# Designing a nanobody against a DUF3303 domain-containing protein

Target, a DUF3303 domain-containing protein from Actinomycetota: MADSVLLFGWGVPIPGRETKALQVFGEAVEYFARLERDGRIEGMEPMLLEEHGGDLGGFFLIRGDHDGLAGLRGDDEFQRMVARAGLVVSNVGVVAGMTGERLQRLMAMWQEQVAELAEPAAMTAHA

Starting nanobody, numbered sequentially along the chain: EVQLVESGGGVVQPGGSLRLSCVASRITVSLSIIAWYRQTPGNQRDWLATIDQLGKITYADSVKGRFTVSRDNAKNTVYLQMNSLRPEDTALYYCRDLLTQYWGQGTLVTVSS

Computed backbone of the complex, before any changes:
């Protein structure tokens, strides 16, 4: 089960490039479907957002394991797809996220750090 | 609920032809990205071909030249024309809508002597 995601987001088609944006969108969907078949990702779900005044208009939610998705980000074909998207839509960005057990471990670590920062007497006691 | 229904499978001799249909409901095939897959027992589903919303068609190398995809927008249907069939083409054939991630139920194609 996937414990990591990539959020491949964009804004809106660049004016005058709407047909090319549609073409690149289809290319990306087919590319991620191939990666799913090849076992490099667990899946990809495209989403379009309602208008909200912000910079994010849509995204691909890409699920996979941590190392697989980290390797994907460095792959030349992936980088080419990111570059193509940036020429036809605004505000392209790719960001990693954590789910499942990785999320729980991160929250436990974060909670430990919150507790350490709240204990000034405990730090002086170790000296 | 999105539905995709495959049909046209059957038994055919090597070298024969079949045309599979994928009829969609609750989506419009010309506005989506529809792909054909096949599966043999004990294996993952293999991608065969995709037709996108611009009408662009891409084929897997294993079927290029033998299989042809077409679309009839009036019938909301995507077709897979399979020619020069071989025993290794025996499989359960599926269509999938790549935007909604829905699969059809599959139609069985058997190529045997």
């Amino acid at each position: 089960m996937a414990d990591s995601v990539l959020l491949f987001g964009w804004g809106v088609p660049i004016p005058g490039r709407e047909t090319k944006a549609l073409q690149v969108f289809g290319e990306a969907v087919e590319y991620f479907a191939r990666l799913e078949r090849d076992g490099r990702i667990e899946g990809m779900e495209p989403m379009l957002l309602e208008e909200h005044g912000g910079d994010l208009g849509g995204f691909f939610l890409i699920r996979g394991d941590h190392d697989g998705l980290a390797g994907l980000r460095g792959d030349d074909e992936f980088q080419r797809m990111v570059a193509r998207a940036g020429l036809v839509v605004s505000n392209v960005g790719v960001v990693a996220g954590m789910t499942g057990e990785r999320l729980q471990r991160l929250m436990a670590m974060w909670q430990e750090q919150v507790a350490e920062l709240a204990e000034p007497a405990a730090m002086t006691a170790h000296a | 609920e999105v539905q995709l229904v495959e049909s046209g499978g059957g038994v055919v001799q090597p070298g024969g032809s079949l045309r599979l249909s994928c009829v969609a409901s609750r989506i419009t095939v010309s506005l989506s990205i529809i792909a054909w897959y096949r599966q043999t027992p004990g294996n993952q589903r293999d991608w065969l071909a995709t037709i996108d919303q611009l009408g662009k068609i891409t084929y897997a190398d294993s079927v290029k030249g033998r299989f042809t995809v077409s679309r009839d927008n009036a019938k909301n249907t995507v077709y897979l024309q399979m020619n020069s069939l071989r025993p290794e083409d025996t499989a359960l054939y599926y269509c999938r809508d790549l935007l909604t991630q829905y699969w059809g139920q599959g139609t069985l194609v058997t190529v045997s002597s």

All structures and binding outcomes here are computed predictions, not experimental measurements.

## Candidate 1: p.Thr50Arg and p.Thr58Asn

Should p.Thr50Arg and p.Thr58Asn be adopted, the target is predicted to be held far more weakly. In the starting design, the first incumbent, both CDR2 threonines meet the target's helical Glu30: Thr50 packs against it and Thr58 forms a hydrogen bond. The candidate has no reliable pose. Arginine complements glutamate in charge but may be too long here, although either edit could be responsible. Both are discarded.

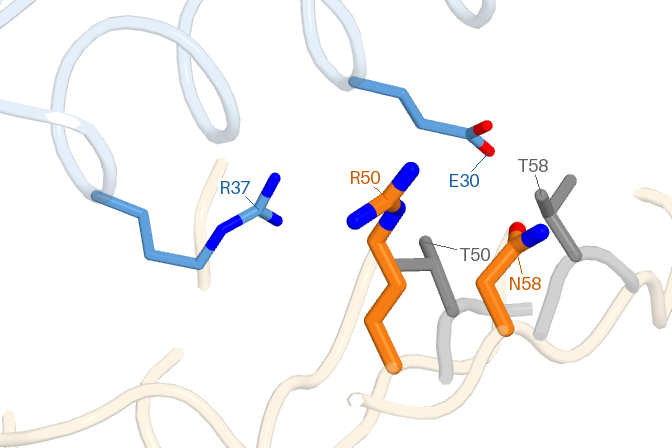
Edits p.Thr50Arg and p.Thr58Asn near Glu30 and Arg37, with old side chains gray, new ones orange and target residues blue. Dashes in these pictures mark polar contacts in a single prediction; the description keeps to bonds found in a majority of the models.

## Candidate 2: p.Ser30Arg and p.Asp52Asn

Predicted binding after p.Ser30Arg and p.Asp52Asn improves. In CDR2, Asp52 places a negative charge beside the target's Glu30, whereas the similarly sized but neutral Asn52 forms a hydrogen bond with it. Binder position 30, in CDR1, makes no persistent contact as serine or arginine. Relief of repulsion is the likelier explanation, though neither edit is tested alone. This candidate becomes the incumbent.

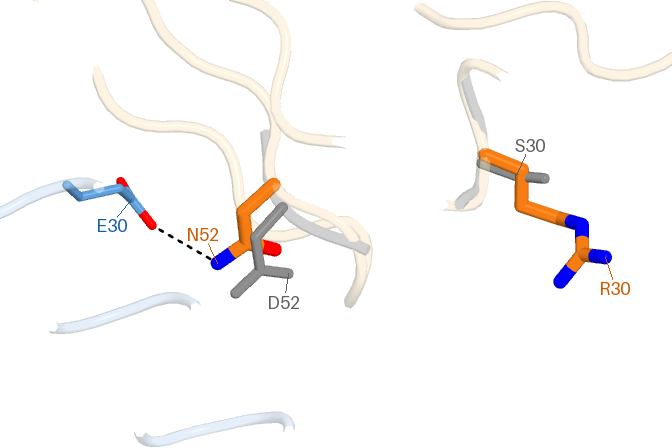
Edits p.Asp52Asn and p.Ser30Arg, with the target's Glu30.

## Candidate 3: p.Leu98Phe and p.Leu99Val

Binding after p.Leu98Phe and p.Leu99Val is predicted to be much weaker. The incumbent's CDR3 leucines cover a nonpolar helical surface of the target, Leu98 on Val29 and Ala33, and Leu99 on Phe25 and Val29. The edits preserve hydrophobicity, yet no dependable pose emerges, suggesting that size and shape also matter. The leucines stay.

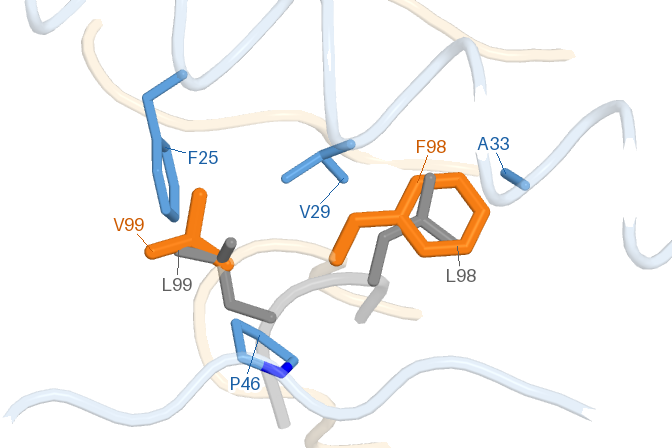
Edits p.Leu98Phe and p.Leu99Val, with the target's Phe25, Val29, Ala33 and Pro46.

## Candidate 4: p.Thr50Asn and p.Arg96Tyr

The variant carrying p.Thr50Asn and p.Arg96Tyr may well bind more tightly than the incumbent, according to the prediction. Thr50 only packs against the target's Glu30, while Asn50 adds a hydrogen bond, as suits an amide facing a carboxylate. In CDR3, Arg96 gives up its salt bridge to the target's Glu36, and Tyr96 finds no lasting partner. Elsewhere, the binder's Ile33 gains packing on Gly26 and Glu30, and its framework Tyr37 on the target's Arg37. Both edits are carried forward.

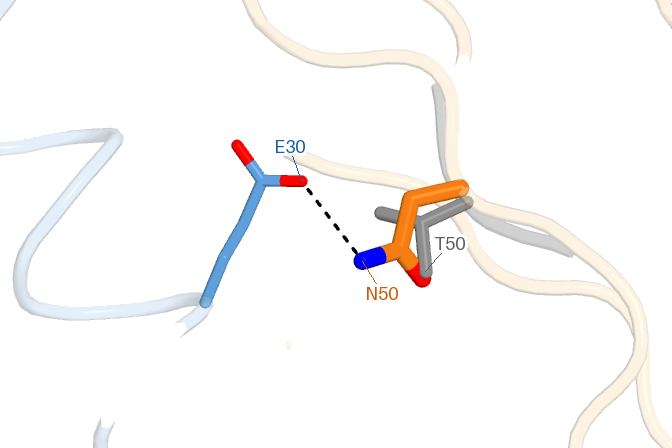
Edit p.Thr50Asn, with the target's Glu30.

## Candidate 5: p.Leu98Asn and p.Leu99Glu

With p.Leu98Asn and p.Leu99Glu, the binder is computed to fall far short of the incumbent. Leu98 now lies against the target's Val29, Glu30 and Ala33, and Leu99 against Phe25 and Val29. Their replacements yield no trustworthy pose. Burying an amide and a carboxylate against mostly nonpolar side chains probably costs hydration with little in return. Neither edit is kept.

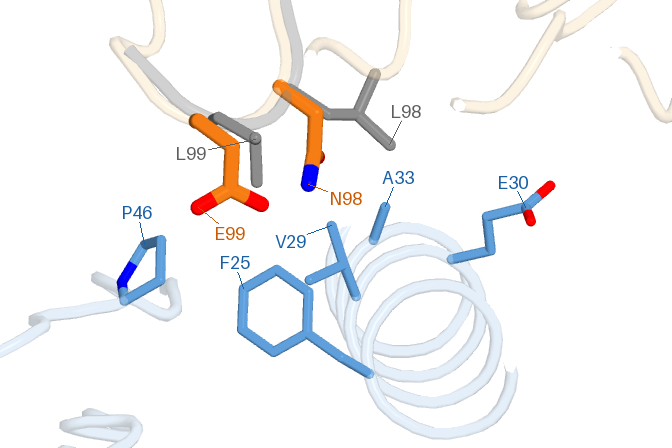
Edits p.Leu98Asn and p.Leu99Glu, laid onto the earlier design's pose, with the target's Phe25, Val29, Glu30, Ala33 and Pro46.

## Candidate 6: p.Ile33His

Predicted binding with p.Ile33His worsens sharply. Ile33, in CDR1, nestles against the target's Gly26, Val29 and Glu30, and with histidine the complex cannot be placed with confidence. A flat, polar ring presumably fits this stretch of helix less well than a branched hydrocarbon does. Ile33 is retained.

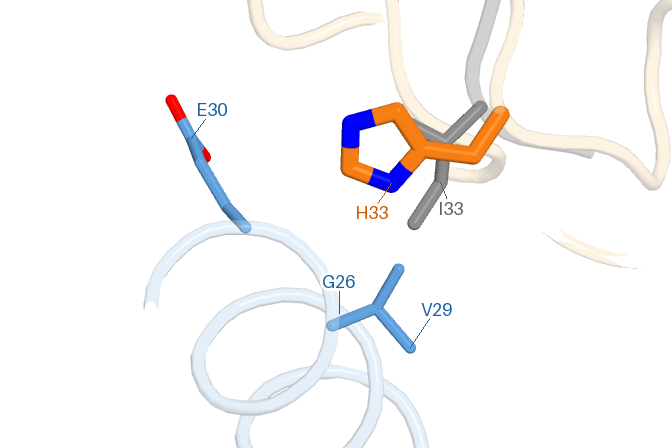
Edit p.Ile33His, with the target's Gly26, Val29 and Glu30.

## Candidate 7: p.Tyr96Arg

Should p.Tyr96Arg be adopted, the target is expected to be held about equally tightly. This reversion restores the salt bridge to the target's Glu36, but the binder's Tyr37 leaves Arg37 and its Leu98 leaves Glu30. The changes may offset one another. Since either residue serves at position 96, the gain in candidate 4 probably comes from Asn50. The incumbent keeps Tyr96.

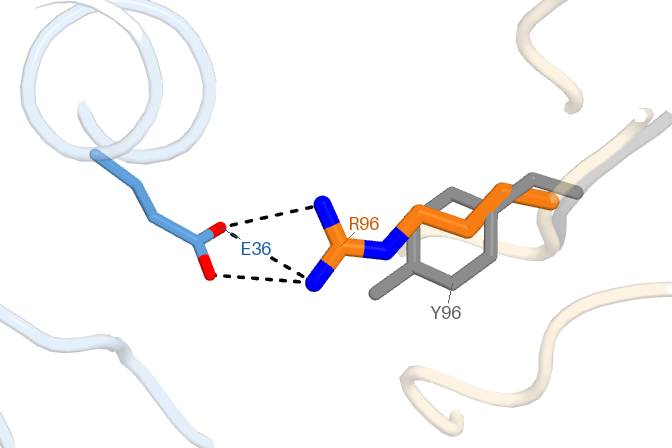
Edit p.Tyr96Arg, with the target's Glu36.

## Candidate 8: p.Leu98Gln

Modelled binding after p.Leu98Gln deteriorates greatly. Leucine's packing on the target's Val29, Glu30 and Ala33 gives way to an uncertain pose. Glutamine is of roughly similar size but ends in a polar amide, so this single edit suggests that position 98 needs a nonpolar tip. The edit is dropped.

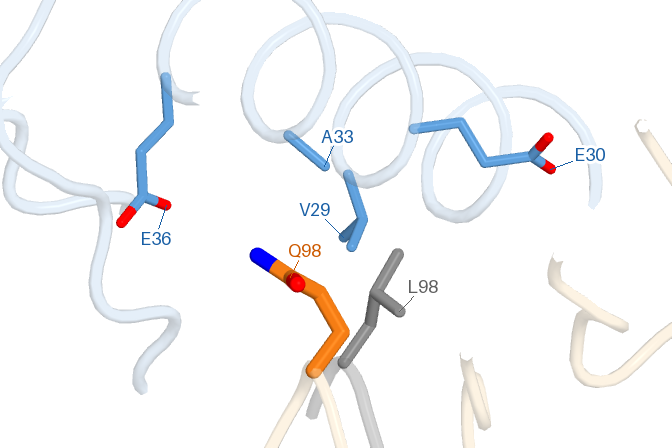
Edit p.Leu98Gln, with the target's Val29, Glu30, Ala33 and Glu36.

## Candidate 9: p.Ile33Thr and p.Leu99Gly

Binding after p.Ile33Thr and p.Leu99Gly is computed to be far weaker. The smaller Thr33 only grazes the target's Gly26, Val29 and Glu30, where isoleucine sits snugly, and Gly99 scarcely reaches Phe25, Val29 or Pro46. The binder's Tyr37 also leaves Arg37, and its Leu54 leaves Leu22. New packing by binder residues Leu31 on Leu22 and Gln101 on Pro46 apparently cannot replace the lost hydrophobic bulk. The incumbent stands.

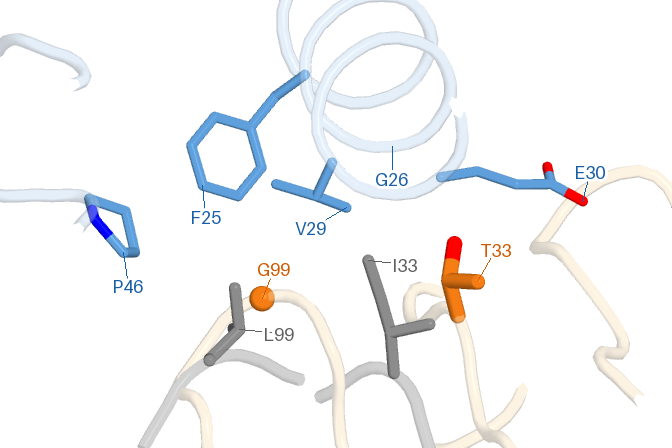
Edits p.Ile33Thr and p.Leu99Gly, with the target's Phe25, Gly26, Val29, Glu30 and Pro46.

## Candidate 10: p.Gln101Arg

Taken alone, p.Gln101Arg is predicted to leave binding about as tight as the incumbent's. Gln101, in CDR3, forms a hydrogen bond with the backbone of Met44 on a target strand. Arg101 instead packs against Glu45 and forms a salt bridge with it, but also approaches the target's positive Arg63. Repulsion and the lost hydrogen bond plausibly cancel the benefit. Gln101 remains.

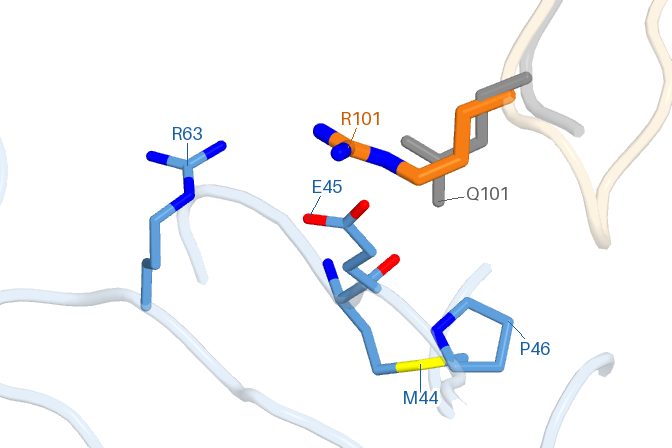
Edit p.Gln101Arg, with the target's Met44, Glu45, Pro46 and Arg63.

## Candidate 11: p.Leu54Pro and p.Thr58Lys

With p.Leu54Pro and p.Thr58Lys, the binder underperforms the incumbent in the prediction. Leu54, in CDR2, rests on the target's Leu22 and Gln23, whereas Pro54 makes no sustained contact. The neighbouring Gln53 also loses its packing and backbone hydrogen bond to Leu22, perhaps because proline reshapes the loop. Lys58, like the incumbent's Thr58, merely brushes the target's Glu30. The contacts implicate proline without isolating it, and both edits are set aside.

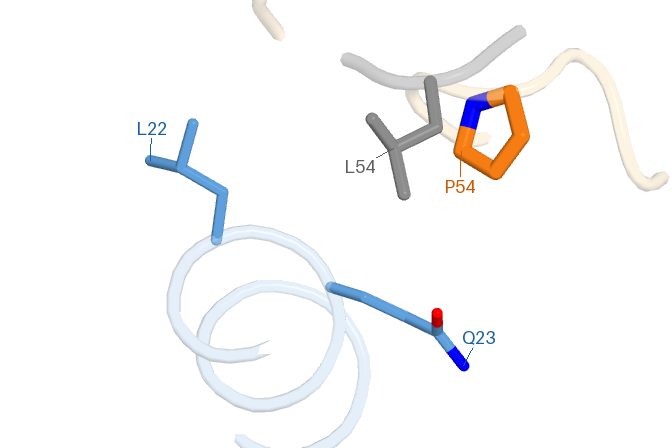
Edit p.Leu54Pro, with the target's Leu22 and Gln23.

## Candidate 12: p.Leu54Phe and p.Leu98Glu

Expected binding with p.Leu54Phe and p.Leu98Glu worsens greatly. Phe54 preserves leucine's contacts with the target's Leu22 and Gln23, but Glu98 keeps only Ala33, losing Val29 and Glu30. The binder's Leu99 also slips off Val29, and its Gln53 stops packing on Leu22. A carboxylate on this nonpolar patch, near the acidic Glu30, is the more plausible cause, consistent with candidate 8. Neither edit is adopted.

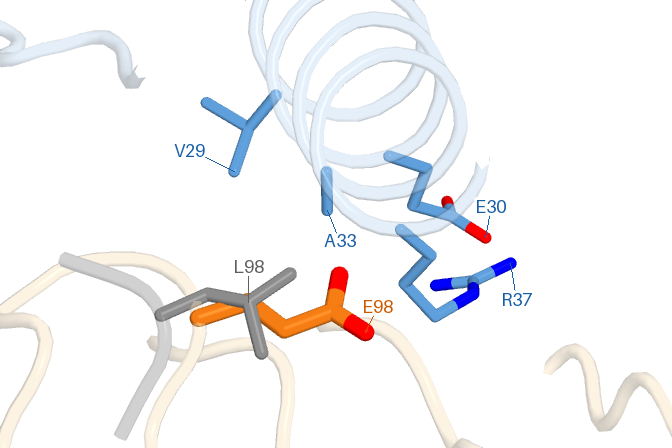
Edit p.Leu98Glu, with the target's Val29, Glu30, Ala33 and Arg37.

## Candidate 13: p.Asn50Leu and p.Leu99Val

Should p.Asn50Leu and p.Leu99Val be adopted, the target is predicted to be held more weakly. Leu50 still packs on the target's Glu30 but cannot supply asparagine's hydrogen bond. The shorter Val99 loses Phe25 and only skims Val29 and Pro46. The binder's Gln53 and Leu54 also cease packing on Leu22. Either edit could contribute, and the incumbent is unchanged.

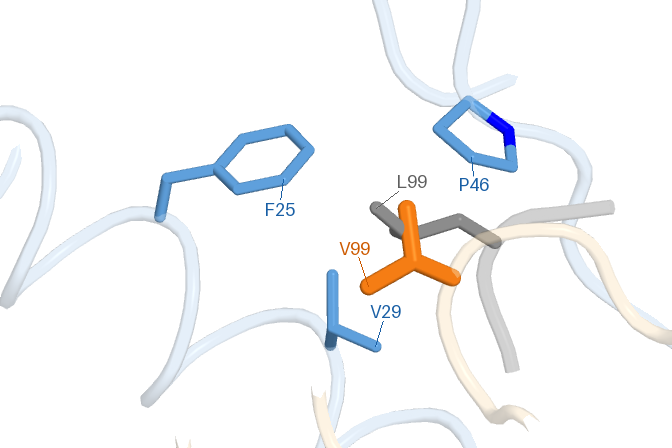
Edit p.Leu99Val, with the target's Phe25, Val29 and Pro46.

## Candidate 14: p.Gln53Tyr

Computed binding after p.Gln53Tyr improves. In CDR2, Gln53 packs on the target's Leu22 and forms a hydrogen bond with its backbone. Tyr53 keeps these interactions and extends both kinds to Gly26, although the binder's Leu54 leaves Leu22. Because glycine has no side chain, it leaves the helix surface open, probably allowing a flat ring to lie close. This candidate becomes the incumbent.

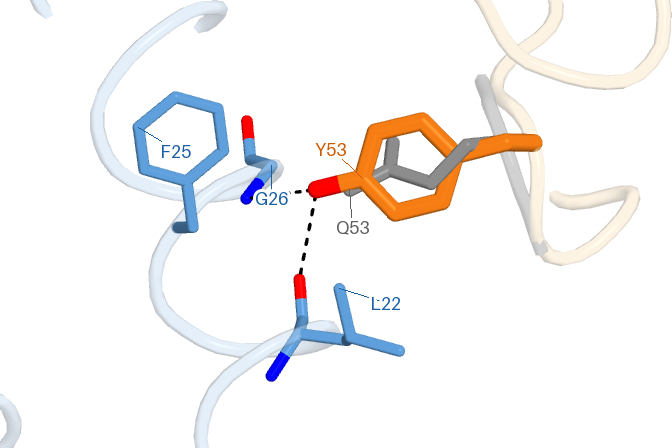
Edit p.Gln53Tyr, with the target's Leu22, Phe25 and Gly26.

## Candidate 15: p.Tyr53Phe

Binding after p.Tyr53Phe is predicted to be about the same. Phe53 lacks tyrosine's hydrogen bonds to the target backbone, but still packs on Leu22 and Gly26 and adds Phe25. The ring therefore seems to matter more than the hydroxyl, though the added packing may compensate for the missing bonds. Tyr53 stays.

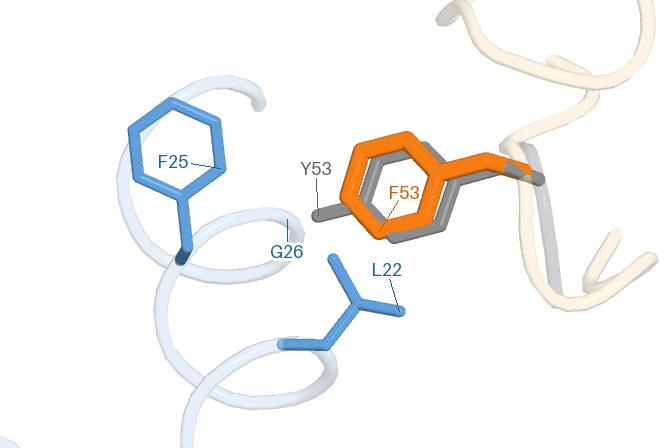
Edit p.Tyr53Phe, with the target's Leu22, Phe25 and Gly26.

## Candidate 16: p.Asn50Thr and p.Tyr53Ile

The variant carrying p.Asn50Thr and p.Tyr53Ile may well bind far less tightly than the incumbent, according to the prediction. Thr50 packs on the target's Glu30 without the hydrogen bond. Ile53 keeps only the packing on Leu22, losing Gly26 and the backbone hydrogen bonds. Each edit removes a feature associated with an earlier gain, so both probably contribute. Neither is retained.

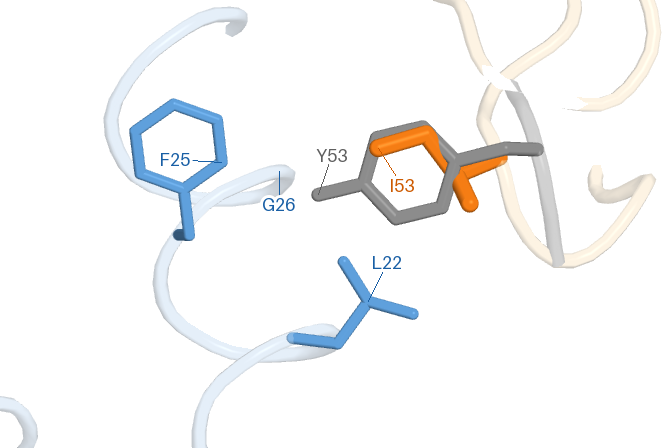
Edit p.Tyr53Ile, with the target's Leu22, Phe25 and Gly26.

## The final design

The best design overall is candidate 14, carrying p.Ser30Arg, p.Thr50Asn, p.Asp52Asn, p.Gln53Tyr and p.Arg96Tyr. It is predicted to bind far better than the starting nanobody, and its interface is modelled with confidence.

Final sequence: EVQLVESGGGVVQPGGSLRLSCVASRITVRLSIIAWYRQTPGNQRDWLANINYLGKITYADSVKGRFTVSRDNAKNTVYLQMNSLRPEDTALYYCYDLLTQYWGQGTLVTVSS

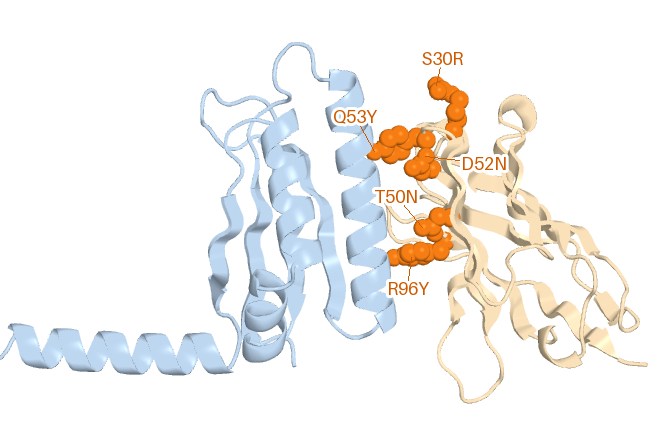
The final complex, with the target pale blue, the binder pale orange and side chains that differ from the start as orange spheres.

## What the target wants from a binder

The predictions favor close hydrophobic packing around the target's Val29, supplied by the binder's Ile33, Leu98 and Leu99. Single edits support the importance of Ile33 and Leu98, while the evidence for Leu99 comes only from paired edits. Beside this patch, the target's Glu30 is best served by neutral hydrogen-bond donors, Asn50 and Asn52. Its Leu22 and Gly26 favor an aromatic ring at binder position 53, either tyrosine or phenylalanine.

Around these contacts, the binder's Leu54 rests on Gln23, its framework Tyr37 and Trp47 pack on Arg37, and its Gln101 bonds to the Met44 backbone. Positions 96 and 101 tolerate arginine, but the resulting salt bridges bring no predicted gain.

The predictions argue against polar or smaller residues on the hydrophobic patch, negative charge beside the target's Glu30 and, less certainly, arginine at binder position 50, phenylalanine at 98 or proline at 54.